A tryptophan, set in a loop among acidic and nonpolar neighbours, marks the binding site on this target, a DUF2087 domain-containing protein from Bacilli. The binder is a nanobody. All structures and outcomes here are predicted by a model, and none is verified by experiment.

Target sequence: MDKIVERFMKDDKIQTIPRKEKDKIALLQYLCREFEIGHAYSEKEVNRILKRFYNDFAILRRYLVDYQLLQRDLEGKWYELAQSHHDDETSTVE

Starting nanobody: QVQLVETGGGLVQPGGSLRLSCTASGFDFSLNMMTWYRQAPGKQRELVAVIGKLGTSTNYTDSVRGRFTISRDNTKNMVYLQMNSLKPEDTAVYYCNVQPSDSWGQGTQVTVSS

Predicted structure:
Amino acid sequence: MDKIVERFMKDDKIQTIPRKEKDKIALLQYLCREFEIGHAYSEKEVNRILKRFYNDFAILRRYLVDYQLLQRDLEGKWYELAQSHHDDETSTVE
Amino acid sequence: QVQLVETGGGLVQPGGSLRLSCTASGFDFSLNMMTWYRQAPGKQRELVAVIGKLGTSTNYTDSVRGRFTISRDNTKNMVYLQMNSLKPEDTAVYYCNVQPSDSWGQGTQVTVSS
Repeated sequence: MDKIVERFMKDDKIQTIPRKEKDKIALLQYLCREFEIGHAYSEKEVNRILKRFYNDFAILRRYLVDYQLLQRDLEGKWYELAQSHHDDETSTVE
Repeated sequence: QVQLVETGGGLVQPGGSLRLSCTASGFDFSLNMMTWYRQAPGKQRELVAVIGKLGTSTNYTDSVRGRFTISRDNTKNMVYLQMNSLKPEDTAVYYCNVQPSDSWGQGTQVTVSS
């Protein structure tokens, strides 16, 4: 997490979207810290959160959905954080 | 395969109540946000209600807010829609859904007529 922030962000702004899929997913997972587990966010709320990090927040929102880090309804009105990697690791490791 | 089975529809008078149920299988139900949609004849399918995976966060389309309540039971893999103060404009086939699945159930018909 800290390494991906050091490489691709400055002052909480994404400087460059990583081209490599592994790095892209790692950056997107870092952004997931802004979302509360189990809370259904409106598209407007998601956009507001993401705009803090990148002006083209719509591409971030699309990536988060495409990589299954956010789940949404068919009409794209409501978004929820998908299963947390942390929650999976906790339940599996124990 | 995702399978969704909706039940509980029927014919009711205006002001009446119905409780819809959806039984879900073929995916990890407790990890997924669930939605109810409805489709009236000649109209596009529209979102009615959404419930987050923990069951604590819900939202509704404006036309049903205060009348409909979505809930879920993660131990039974079921999602519910309690429909009160029903109006003729609520007449539709109701579907539950999970994304990004392409699977839909048959739906359950709700008809509100005097």

Numbering runs sequentially along each chain, not by an antibody scheme. The tryptophan is target W78, initially contacted by binder M33, L47, V50 and N59. Nearby lie the target's D73–E75 loop, its I37–A40 loop, and strand residues Q71 and E80. Each design makes one mutation in the parent, the best nanobody so far.

Q: Is this binder improved by L31R, in CDR1?

A: It appears not; predicted binding worsens sharply. The leucine only grazes target Q71 and Q83, yet with arginine the model cannot place the binder reliably. A long, charged side chain may suit this edge poorly.

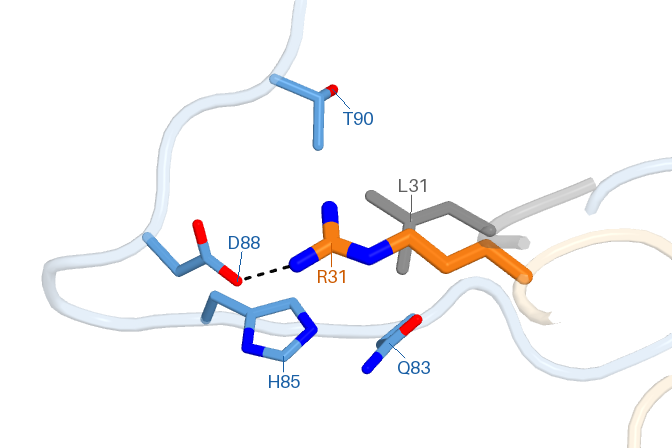
Binder mutation L31R near target Q83, H85, D88 and T90, with the old side chain gray, the new one orange and target residues blue. Here and below, any dashes link polar atoms that lie close in one sampled model; the description keeps to bonds found in a majority of the models.

Q: With V50M in CDR2, is the binder predicted to hold the target more firmly?

A: No, far less firmly, the model predicts. Valine rests against target W78, while methionine leaves the binding arrangement uncertain. Both are hydrophobic, so the extra length is the likelier problem.

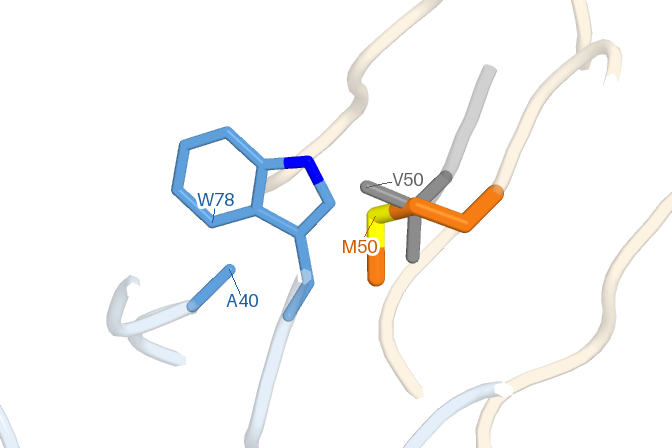
V50M with target A40 and W78.

Q: Does L31E help or hurt?

A: It hurts predicted binding badly. The leucine's light touch on target Q71 and Q83 gives way to no dependable complex. Both charges fare poorly here, suggesting a preference for an uncharged side chain.

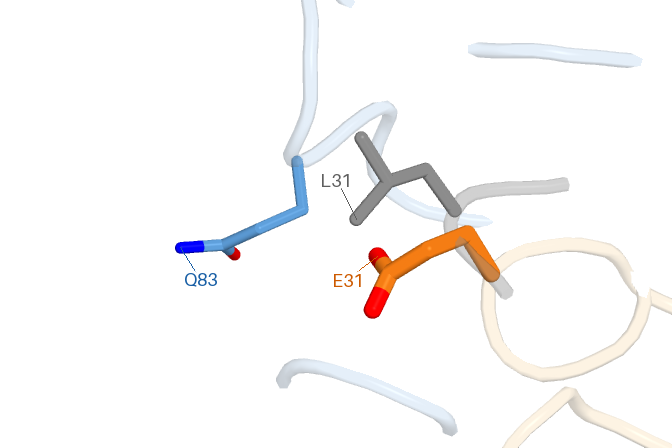
L31E with target Q83.

Q: Would you expect V50F to destabilise the complex?

A: Yes, the complex is likely destabilised, though less severely than by methionine. Phenylalanine could in principle stack on target W78, where valine sits, but no convincing arrangement emerges. The ring may be too bulky.

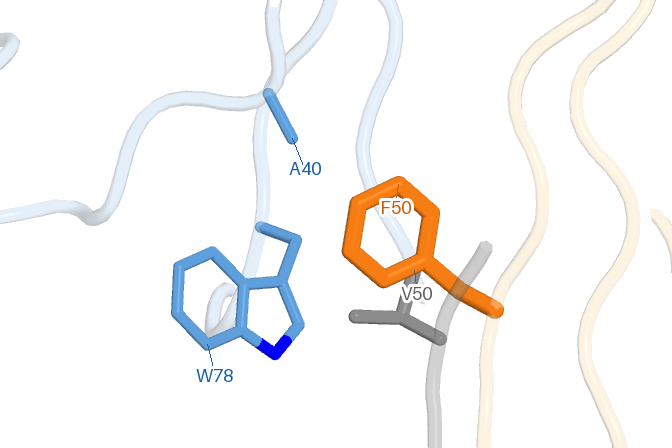
V50F with target A40 and W78.

Q: Is the CDR2 variant K53S predicted to bind less well than the parent?

A: No; it is predicted to bind better. Lysine lies against target E80 and hydrogen-bonds to the backbone of target L81. Serine gives up these contacts, keeps the bond from its own backbone to E80, and adds hydrogen bonds to target E80 and Q83. Meanwhile, binder L31 gains a backbone hydrogen bond to target Q71 as binder N32 and Q99 lose their bonds to it. A short hydroxyl side chain seems to fit better than a long positive one, even beside a glutamate. K53S is carried forward.

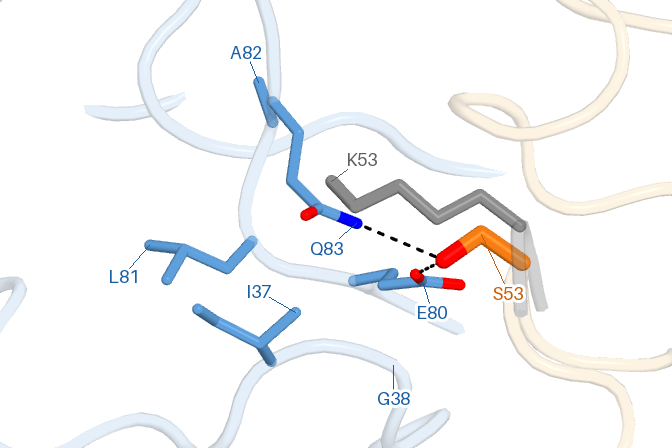
K53S with target I37, G38 and E80–Q83.

Q: Does L31V give better predicted affinity than the new parent has?

A: Yes, better predicted affinity. Like leucine in this parent, valine contacts target Q83 and bonds through its backbone to target Q71. The unchanged contacts do not explain the gain, though a compact, branched residue might steady the loop. L31V joins K53S in the parent.

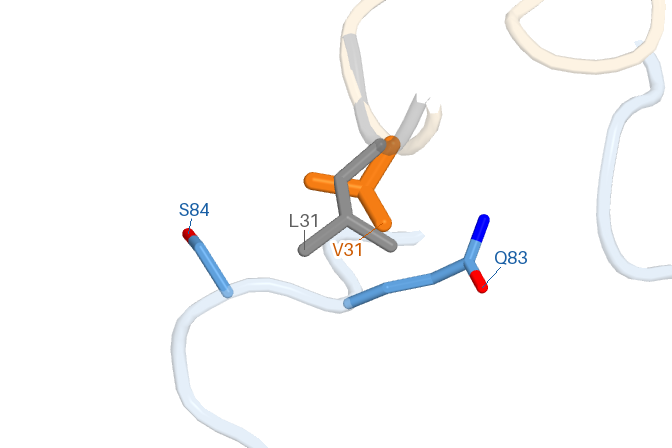
L31V with target Q83 and S84.

Q: Is this binder improved by P100A, in CDR3?

A: It appears not; predicted binding stays about the same. Proline makes no lasting target contact, whereas alanine forms a backbone-to-backbone hydrogen bond with target R72 and touches target L74. However, binder Q99 shifts from target D73 and L74 to Q71, so gains and losses may cancel. The parent keeps proline.

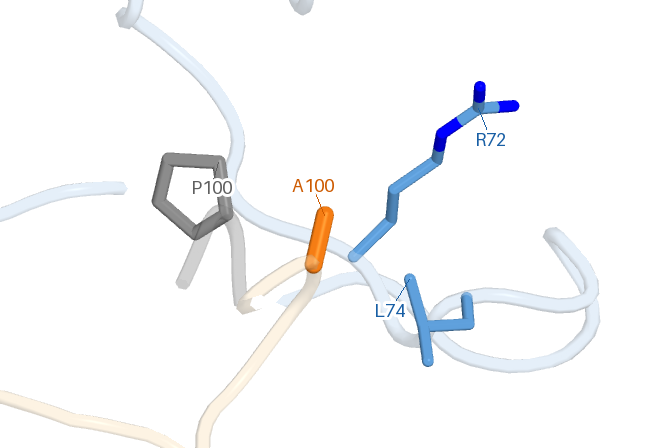
P100A with target R72 and L74.

Q: With G52E in CDR2, would the modelled binder grip more firmly?

A: No, its predicted grip is much weaker. Glycine just brushes target G38 and E80, and with glutamate the model finds no trustworthy placement. Crowding is a plausible cause, perhaps compounded by repulsion from E80.

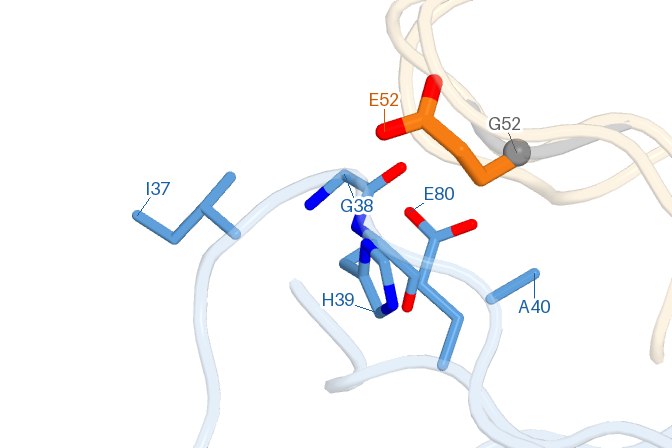
G52E, laid onto the parent's pose, with target I37–A40 and E80.

Q: Does the reversion S53K help or hurt?

A: It hurts greatly in the prediction. Serine's hydrogen bonds to target E80 and Q83 give way to an unsettled complex. The preference for serine thus holds with valine at binder position 31 too.

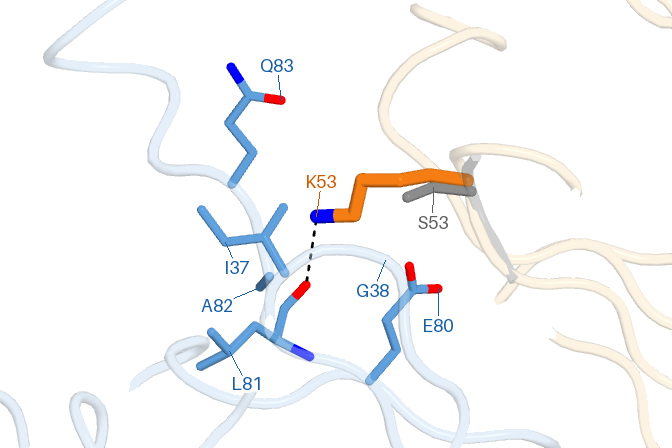
S53K with target I37, G38 and E80–Q83.

Q: Would you expect T56L, in CDR2, to destabilise the complex?

A: Yes, it is likely destabilised substantially. Threonine skims target G38, while leucine finds no stable partner, although binder S57 gains contact with target A40. These small changes hardly explain so large a loss; leaving a hydrophobic group exposed may contribute.

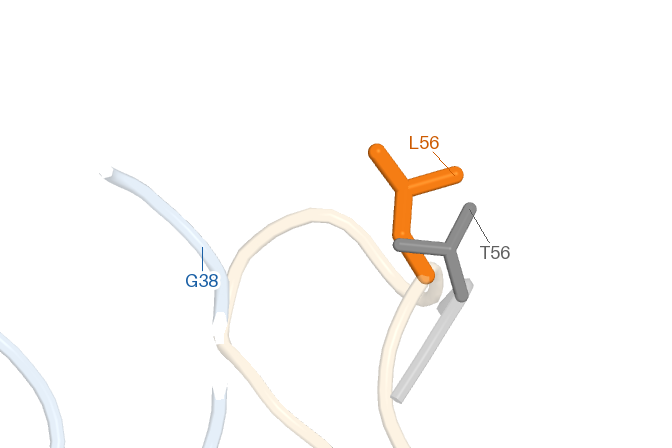
T56L with target G38.

Q: Is the G52H variant expected to bind less well than the parent?

A: Yes, much weaker binding is predicted. Where glycine lies close to target G38 and E80, histidine yields no reliable arrangement. It lacks glutamate's negative charge, so bulk is the likelier shared problem.

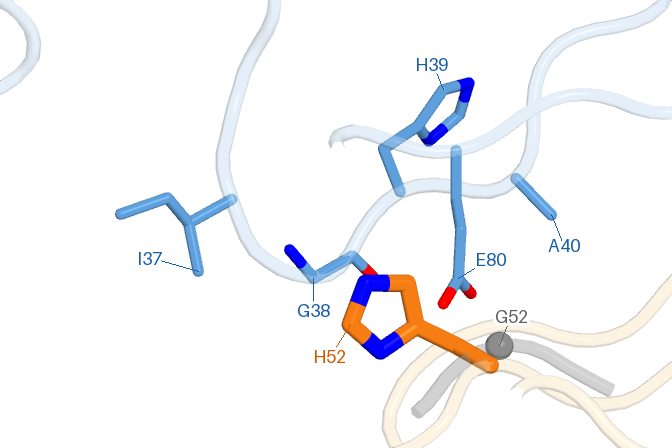
G52H with target I37–A40 and E80.

Q: Does S57L, in CDR2, give better computed affinity than the parent has?

A: No, far poorer predicted affinity. Serine leans on target H39 and hydrogen-bonds to the backbone of target A40. Leucine is larger and has no hydroxyl for that bond, which may be why the model no longer settles on a complex.

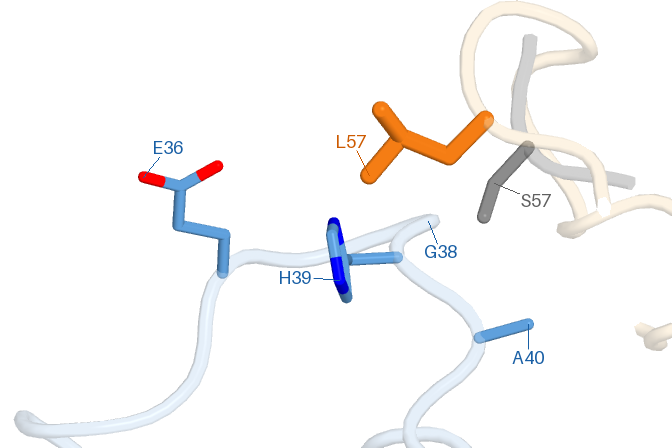
S57L with target E36, G38, H39 and A40.

Q: Is this binder improved by V50L?

A: It appears not; predicted binding worsens. Leucine keeps valine's contact with target W78, but binder L47 loses its own. New contacts from binder M33 to target Q71 and binder S57 to target A40 apparently do not compensate. As with methionine and phenylalanine, added size seems to disturb the fit around the tryptophan.

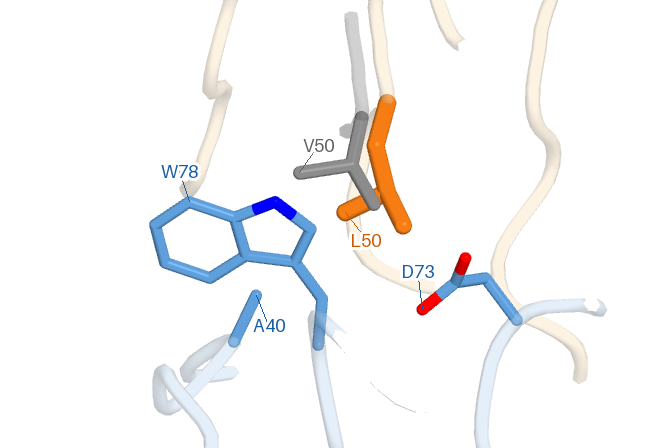
V50L with target A40, D73 and W78.

Q: With T35V in CDR1, would the binder be expected to hold on more firmly?

A: No, far less firmly, according to the model. Both residues only graze target D73, but binder Y37 loses its hydrogen bond to D73 and its contact with target E75. Valine resembles threonine in shape, so threonine's hydroxyl probably supports this polar arrangement.

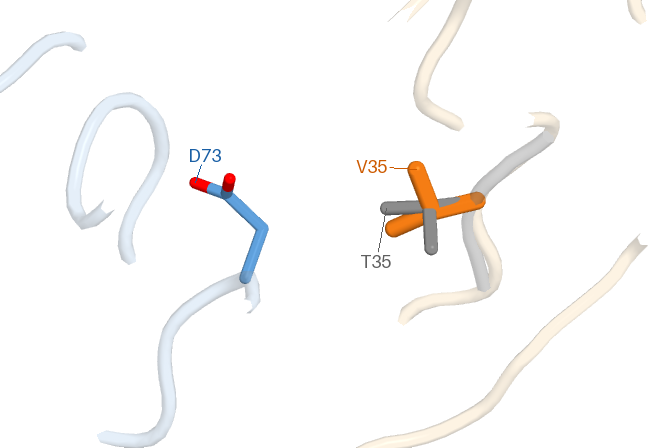
T35V with target D73.

Q: Does S57I help or hurt?

A: It hurts predicted binding severely. Serine's contact with target H39 and bond to the target A40 backbone give way to an uncertain placement. Isoleucine echoes leucine, suggesting that this spot needs something small and polar.

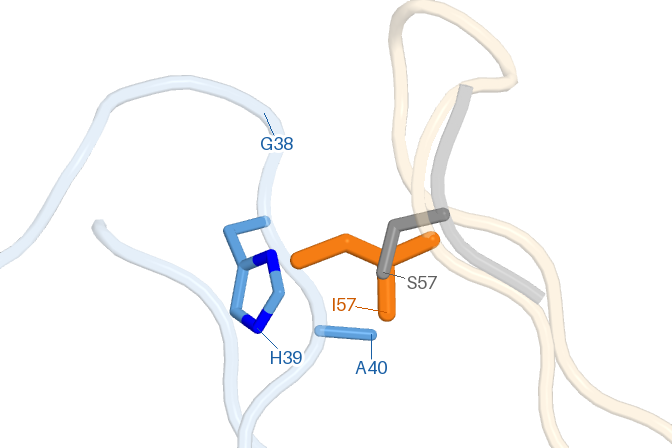
S57I, laid onto the parent's pose, with target G38, H39 and A40.

Q: Would you expect G52A to destabilise the complex?

A: No, the complex is likely stabilised. Alanine retains glycine's light contact with target G38 and E80 and also reaches target H39 and A40. Binder M33 gains contact with target Q71, while binder L54 loses target I37. A methyl group seems to fill a space too tight for glutamate or histidine. G52A is kept.

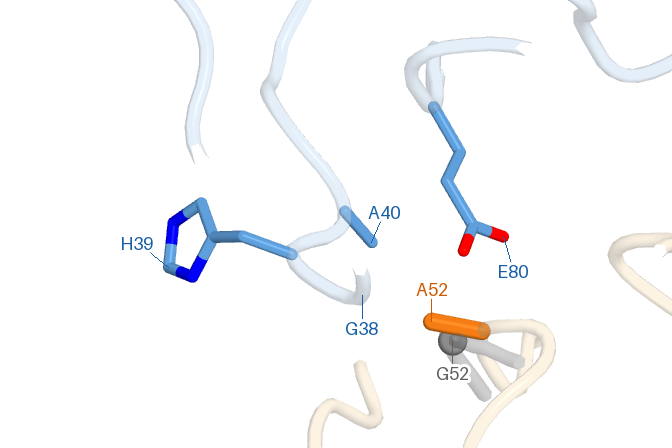
G52A with target G38, H39, A40 and E80.

The best design combines L31V, G52A and K53S. It is predicted to bind far better than the starting nanobody, with a confidently modelled interface.

Final nanobody: QVQLVETGGGLVQPGGSLRLSCTASGFDFSVNMMTWYRQAPGKQRELVAVIASLGTSTNYTDSVRGRFTISRDNTKNMVYLQMNSLKPEDTAVYYCNVQPSDSWGQGTQVTVSS

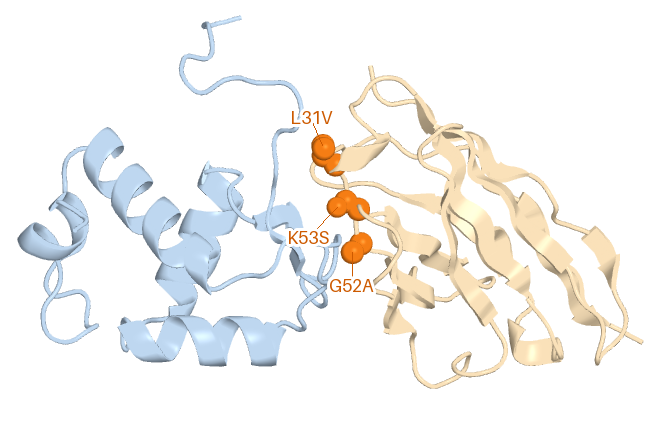
The final complex, with the target pale blue, the binder pale orange and side chains that differ from the start as orange spheres.

The predictions favor a close fit built around target W78, contacted by binder M33, L47, V50 and N59, with valine preferred at position 50 over the larger hydrophobic residues tried. The target's D73–E75 loop is held by the hydrogen bonds of binder Y37, apparently supported by the hydroxyl of T35, while binder Q99 and W104 cover target L74. The backbones of binder V31 and M33 bond to target Q71, and position 31 favors a compact, uncharged side chain.

In CDR2, the predictions favor small residues: alanine at 52, serine at 53 to bond with target E80 and Q83, and serine at 57 to bond with the target A40 backbone. They disfavor charge at binder position 31, bulk at 50 or 52, lysine at 53, and purely hydrophobic replacements for the hydroxyl-bearing residues at 35, 56 and 57.